# Mutations in a minibinder for cyclic pyranopterin monophosphate synthase

Target, cyclic pyranopterin monophosphate synthase: MTAKVRKSPAKPPSSPAKPSSRATPSSRKKSSLPAKATLSHVGARGAAQMVDVGAKLPTERRARAAGEIRMTRAAWLAVRRNTIKKGDVLGVARLAGIQAAKRTAELIPLCHPLALSHVEITLTLVATPPTIRVEATVATVAPTGVEMEALTAVSVALLTVYDMVKSADKRMRIGAVRLLEKSGGRSGHFRAR

Starting minibinder: DPEEAVIIIITTDEEASLAEVIDKADELAYAMDDFDEDEPYEIIIEQKKVDGKVVYTLTFRYV

Predicted starting complex, target first:
């Protein structure tokens, strides 16, 4: 299809390297059950089971993870200029990360399958030292968090870069894979320093 | 100016390869003849779907 291009004046980037976004109220709640359920009430015959129902509601869950791969300058430039034999390194790595997030339960045995509402991959080409950084943001509405999905996305994206670039650099180093932030659920928010 | 950034936004009707997006951004960054590749710099590449279109944001900046 047709691509349209907009060029902005030189300005500081609108997205700093570390966006700070914990604006979501992390409240899962089951506020009121049907009136019969809670008040059932004063009759002499109700069961008390209604009291525990709200504790298990799904809530919005979000996690952000990052990692990097360090390489020679020659390999880095080959990625930057798209001269790697296997093709579009950055595009393939991004896709691999997105697919891995969705398949985390197939890779991490104690993770349950989750339907993800959002997977976003940000790629950063750092010239000095020659590095490619990957950042993944994953979101869902679920009773469990998505930190493993974010970590898996980053890890598989980095492995994909390695695989596609290894003919140009046999000594690349994947590192700094870590959780940067998570939010949602009853445990509240976490942000790495 | 080493603190300046160039932000290039490319909108497509469907997903494009990042290689093509970067090539297009490089054509537009020709106005970045003053961009000093010998200074530490980075290129941040974001992709989002907005209103049925794909929006690529490429930020070239010194670090």
């Amino acid at each position: 299809m047709t691509a349209k291009v907009r060029k902005s004046p030189a300005k500081p980037p609108s997205s700093p390297a570390k966006p700070s976004s914990r604006a979501t109220p992390s409240s899962r709640k089951k506020s009121s059950l049907p009136a019969k359920a809670t008040l059932s009430h004063v009759g002499a015959r109700g069961a008390a089971q209604m009291v525990d129902v709200g504790a298990k509601l799904p809530t919005e869950r979000r996690a952000r993870a990052a990692g990097e791969i360090r390489m020679t300058r020659a390999a880095w430039l080959a990625v930057r200029r798209n001269t790697i034999k296997k093709g579009d390194v950055l595009g393939v790595a991004r896709l691999a990360g997105i697919q891995a997030a969705k398949r985390t339960a197939e890779l991490i045995p104690l993770c349950h399958p989750l339907a993800l509402s959002h997977v976003e991959i940000t790629l950063t080409l750092v010239a000095t030292p020659p590095t490619i950084r990957v950042e993944a943001t994953v979101a869902t509405v679920a009773p469990t968090g998505v930190e493993m999905e974010a970590l898996t996305a980053v890890s598989v994206a980095l492995l994909t870069v390695y695989d596609m670039v290894k003919s140009a650099d046999k000594r690349m180093r994947i590192g700094a894979v870590r959780l940067l932030e998570k939010s949602g659920g009853r445990s509240g928010h976490f942000r790495a320093r | 100016d080493p603190e300046e950034a160039v932000i290039i936004i490319i909108t497509t009707d469907e997903e494009a390869s990042l290689a093509e997006v970067i090539d297009k951004a490089d054509e537009l960054a020709y106005a970045m003849d003053d961009f000093d590749e010998d200074e530490p710099y980075e290129i941040i590449i974001e992709q989002k779907k907005v209103d049925g279109k794909v929006v690529y944001t490429l930020t070239f900046r010194y670090v």

All structures and binding effects described here were inferred by computation rather than observed in experiments.

## I9E

I9, in the binder's first strand, only grazed target K4 and R6. Once I9E was in the sequence, affinity was predicted to be far lower. No reliable pose emerged, so contacts could not explain the loss. Glutamate favors strands less than isoleucine does, which may have mattered in this background. The starting design remained the current lead.

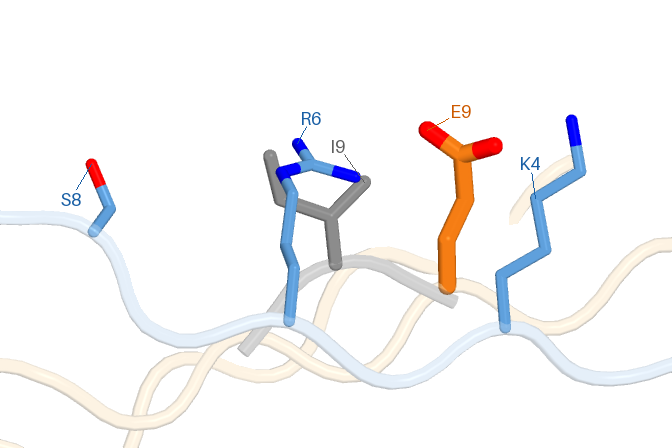
I9E near target K4, R6 and S8, with the old side chain gray, the new one orange and target residues blue. In every panel, a dashed line is a polar contact in that particular model; the text goes by what most predictions agree on, which may be fewer bonds.

## E42D

E42, in the binder's second strand, lay against target T124 and V126. The computed call on E42D was better, and it became the current lead.

D42 kept the V126 contact and hydrogen-bonded to the backbone of target A127, which binder Y41 released along with target W76. Binder I44 and E46 settled against target T124 and T122, and binder I7 against target S8. Aspartate carries the same charge on a shorter side chain, which probably suited the nearby backbone and let the strand seat differently.

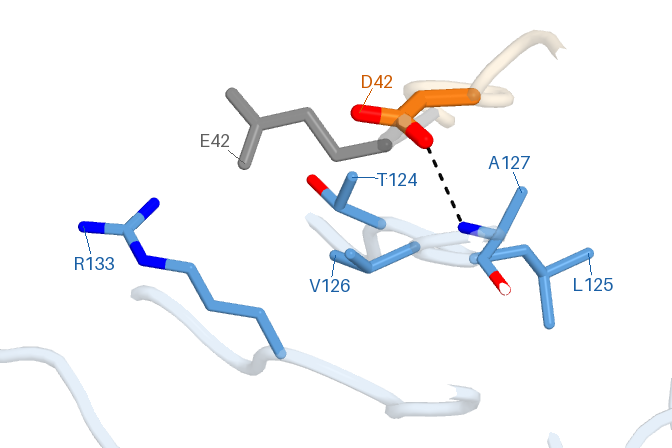
E42D beside target T124, V126, A127 and R133.

## I9M and I45L

Binder I9 and I45 made backbone hydrogen bonds with target K4 and L123, respectively. With both mutations in place, binding was expected to decrease sharply relative to the current lead.

Both bonds survived. Binder S17 gained a hydrogen bond to target D88, while binder I7 left target S8. These changes hardly explained so large a loss. Each mutation removed a beta-branched, strand-favoring residue, but their effects could not be separated. Neither was kept.

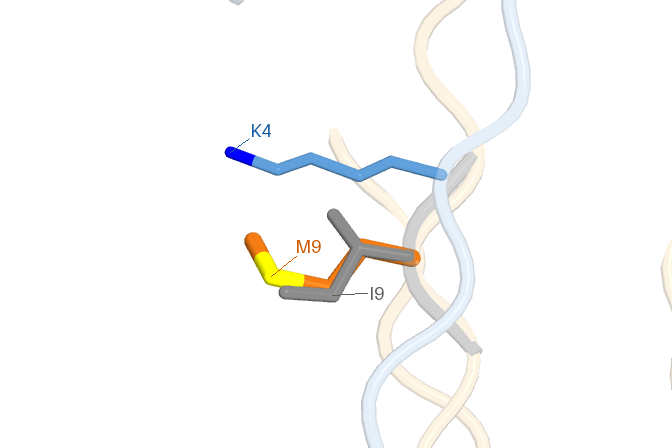
I9M near target K4, with the old binder overlaid on the new pose.

## I7F

I7, in the binder's first strand, paired with the backbone of target R6 and rested against S8. Modelled binding after I7F remained comparable.

The pose shifted, F7 merely brushed target S8 and A23, and binder A19 lost its packing against target D88. The larger ring apparently found no pocket to fill, and I7 was retained.

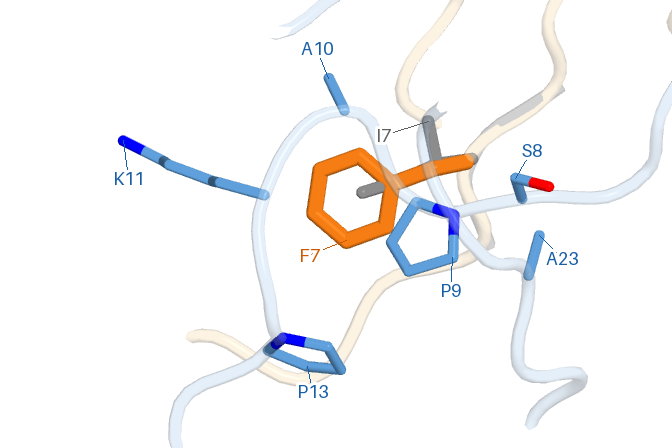
I7F near target S8 through K11, P13 and A23, with the old binder overlaid on the new pose.

## T12F and L28Y

Binder T12, in the first strand, touched target M1, and L28, in the helix, touched target V5. With T12F and L28Y in the sequence, predicted affinity was far lower.

Neither aromatic residue held a steady target contact. The pose moved, and binder I7 and I9 lost their backbone bonds to target R6 and K4, although the helix gained packing against target R80, L90 and R94. The added bulk may have dislodged the target's N-terminal strand, but neither mutation could be blamed individually. Both were dropped.

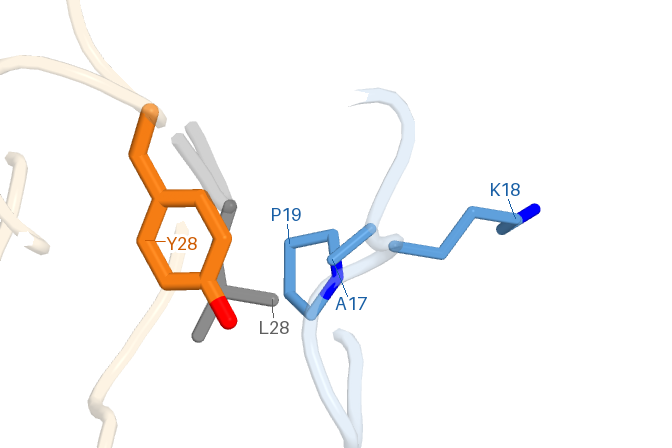
L28Y with target A17, K18 and P19, the old binder overlaid on the new pose.

## E15D

E15, in a binder loop, formed a salt bridge with target R94. For E15D, the predicted verdict was worse.

D15 had no persistent target contact, and a new contact between binder P2 and target K11 did not compensate. Aspartate was probably too short to reach the arginine. The same shortening that had helped at position 42 hurt here, so E15 stayed.

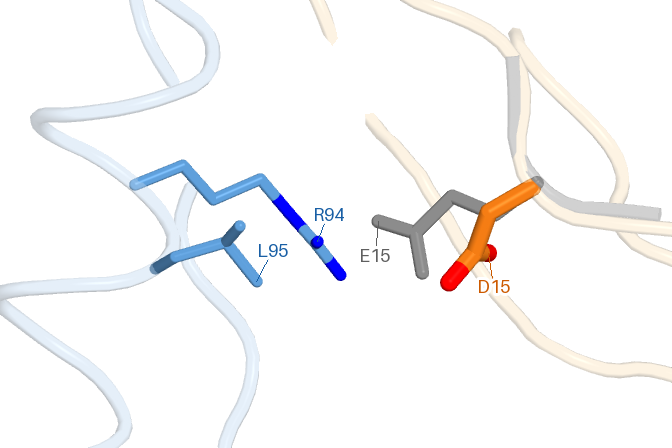
E15D near target R94 and L95.

## S17P and D42E

Binder loop residue S17 lightly touched target D88, while D42 contacted target V126 and the A127 backbone. For the double variant, binding was expected to fall below that of the current lead.

P17 packed against D88, while binder A19 stopped doing so. E42 gained packing against target T124 and a salt bridge with R133, but gave up the A127 hydrogen bond. That exchange was a plausible cause, although this design alone could not separate the mutations. Neither was carried forward.

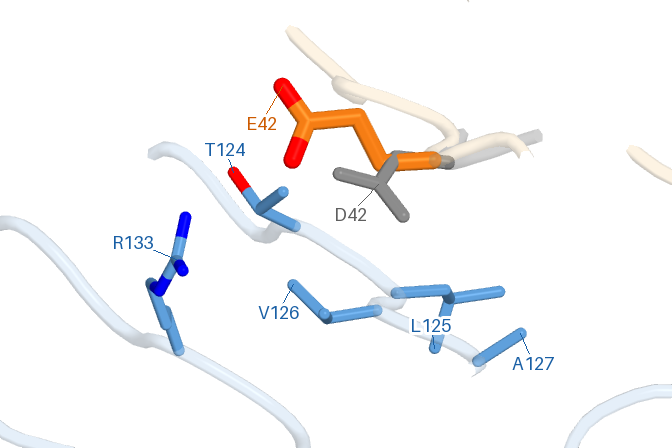
D42E beside target T124, V126, A127 and R133.

## A19H and I43K

A19, in the binder's helix, nestled against target N82 and D88 and hydrogen-bonded to D88 through its backbone. Binder I43 paired with target L125 and packed against it and R80. Computed binding after A19H and I43K deteriorated greatly.

The model gave no trustworthy pose. Histidine may have crowded a snug site, or lysine may have put an unwelcome positive charge near R80. Both mutations were discarded.

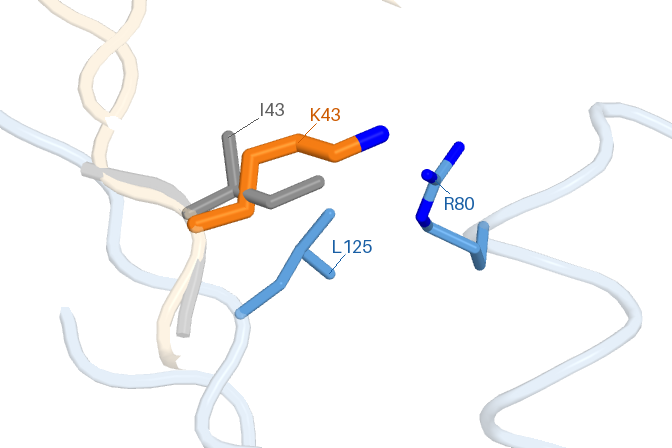
I43K near target R80 and L125, with the variant overlaid on the earlier design's pose.

## E4P and I8V

E4, in the binder's opening loop, formed a salt bridge with target K7, and I8, in the first strand, packed against target V5. Once E4P and I8V were introduced, affinity was predicted to be higher. This design, which retained E42D, became the current lead.

The pose shifted. P4 made a backbone hydrogen bond to target S8, and V8 still touched V5. Binder I7 lost its S8 contact, and binder Q47 its hydrogen bond to target R94. Proline may have stiffened the loop, or valine may have fitted better between the chains, but the credit belonged to the pair.

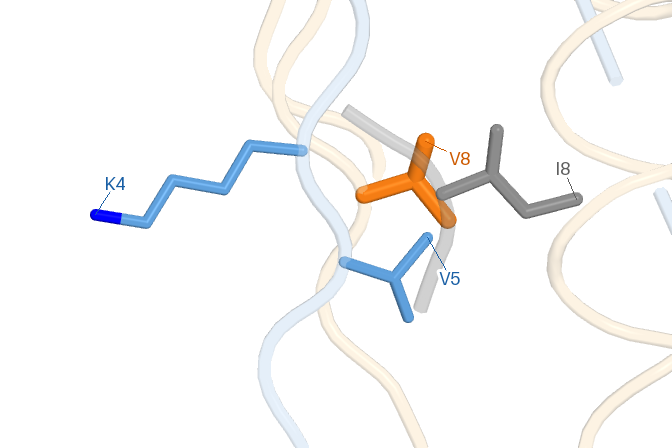
I8V beside target K4 and V5.

## S17P and A19S

In the current lead, binder S17 leaned on target D88, while A19 touched target N82 and bonded to D88 through its backbone. The computed call on S17P with A19S was no real difference.

Those contacts persisted, S19 added a hydrogen bond to N82, and binder Q47 regained its bond to target R94. Exposed hydrogen bonds compete with water, which may explain why they brought no clear gain. The current lead stood.

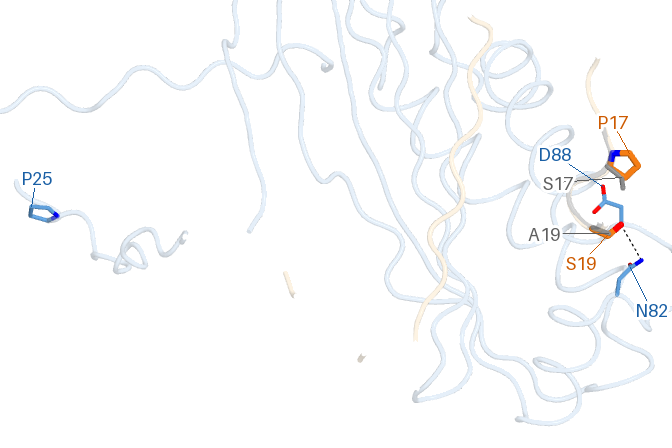
A19S and S17P with target P25, N82 and D88.

## I9E and D42E

Binder I9 paired with the backbone of target K4, and D42 held target V126 and A127. With I9E and D42E together, binding was expected to drop steeply.

E9 preserved the pairing, while E42 again traded A127 for target T124 and R133. Binder I45 gained packing against target L125, but binder I43 left target R80 and binder K48 lost its salt bridge with target E120. The changes clustered along the second strand, suggesting trouble there without proving it. The pair was set aside.

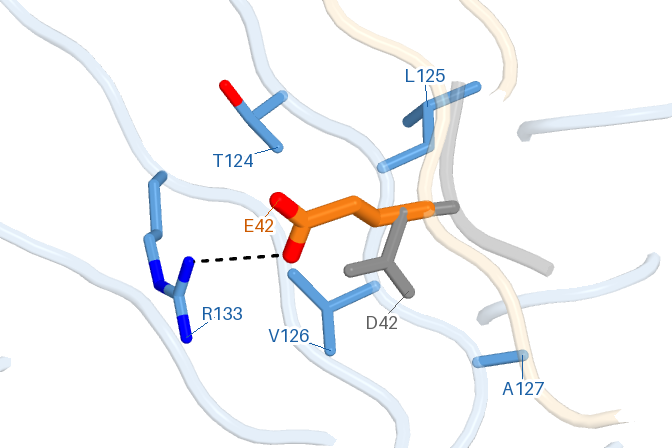
D42E alongside target T124, V126, A127 and R133.

## D42E

Binder D42, which touched target V126 and bonded to the A127 backbone, was now mutated alone. Modelled binding after D42E deteriorated markedly.

The pose shifted, and E42 lost the A127 bond. Its salt bridge with target R133 did not rescue the design, nor did added contacts from binder I45 and Q47. The shorter acid's fit against the backbone seemed more valuable, and D42E could plausibly account for the losses in both double variants containing it. D42 stayed.

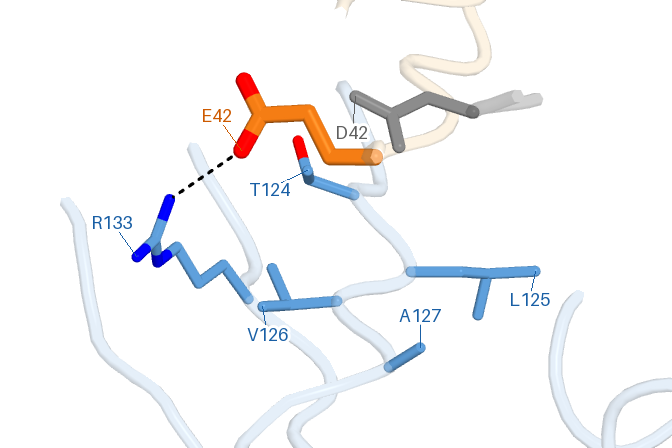
The single mutation D42E beside target T124, V126, A127 and R133.

## I9E with P4, V8 and D42

Binder I9 contacted the current lead's target through a backbone bond with K4. Once I9E alone was added, predicted affinity was essentially unchanged.

E9 kept that bond and formed a salt bridge with target R6, while binder Q47 bonded to target R94. The same mutation had been very costly in the starting design, so its effect depended on background. The intervening mutations may have secured the strand pairing enough to tolerate it. I9 was retained.

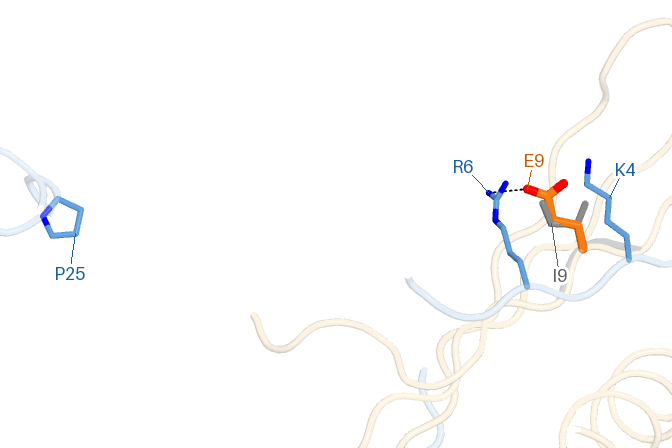
I9E with target K4, R6 and P25.

## I10A

I10, in the binder's first strand, packed against target M1 and A3. The prediction for I10A was worse binding.

The strand pairing slipped by one residue. Binder V6, V8 and A10 now bonded to the backbones of target R6, K4 and T2, and V8 no longer packed against target V5. Isoleucine's hydrophobic bulk had probably helped hold the register, and it was kept.

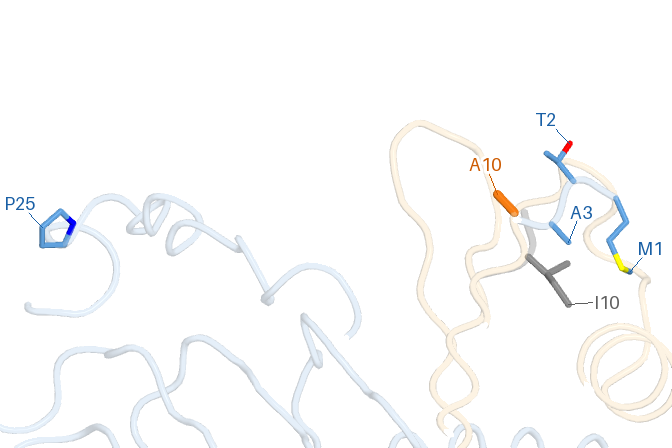
I10A with target M1, T2, A3 and P25.

## T11K

T11, in the binder's first strand, paired with the backbone of target T2. With T11K, binding was expected to stay level with the current lead.

The pose shifted, but K11 kept the pairing, and binder Q47 bonded to target R94. A contact made through the backbone apparently left some freedom in the side chain. The mutation was not adopted.

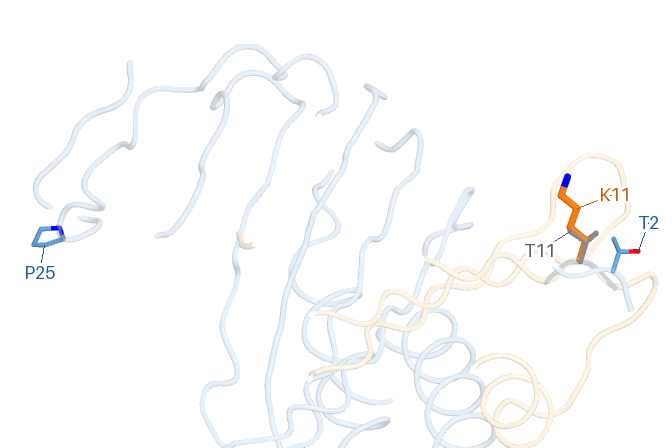
T11K with target T2 and P25.

## The resulting design

The best design carried E4P, I8V and E42D. It was predicted to bind far better than the starting design, with a confidently modelled interface.

Final sequence: DPEPAVIVIITTDEEASLAEVIDKADELAYAMDDFDEDEPYDIIIEQKKVDGKVVYTLTFRYV

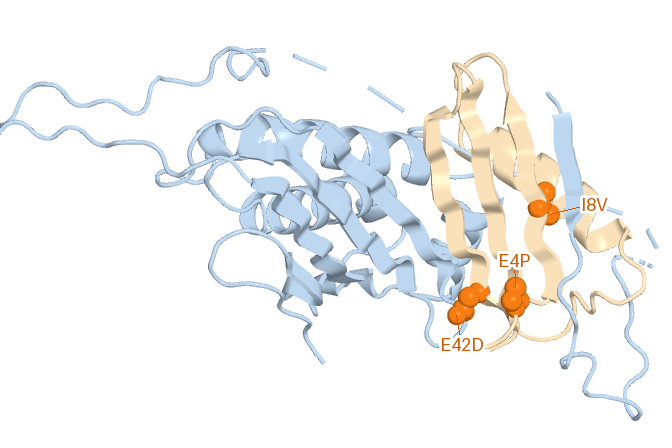
The whole final complex, with the target pale blue, the binder pale orange and side chains that differ from the start as orange spheres.

## What the predictions favored for this target

The predictions favored a binder that paired with two target strands. Binder I7, I9 and T11 bonded to the backbones of target R6, K4 and T2, while hydrophobic V8 and I10 packed against V5, A3 and M1. P4 and V8 were favored as a pair. Binder I43 and I45 paired with target L125 and L123, and the clearest side-chain preference was for aspartate at 42, beside the A127 backbone.

Around these strands, the models favored an acid at binder position 15 long enough to reach target R94. Binder L18 covered target L90 and G91, and a small residue at 19 sat against N82. Binder D26 and K48 made salt bridges with target R80 and E120, though neither was mutated.

The single changes to avoid were glutamate at 42, aspartate at 15 and alanine at 10. The pairs T12F with L28Y, A19H with I43K, and I9M with I45L were also strongly disfavored. Positions 7 and 11 tolerated the substitutions tried, whereas glutamate at 9 was tolerated only in the improved background. An extra salt bridge or hydrogen bond did not by itself ensure stronger predicted binding.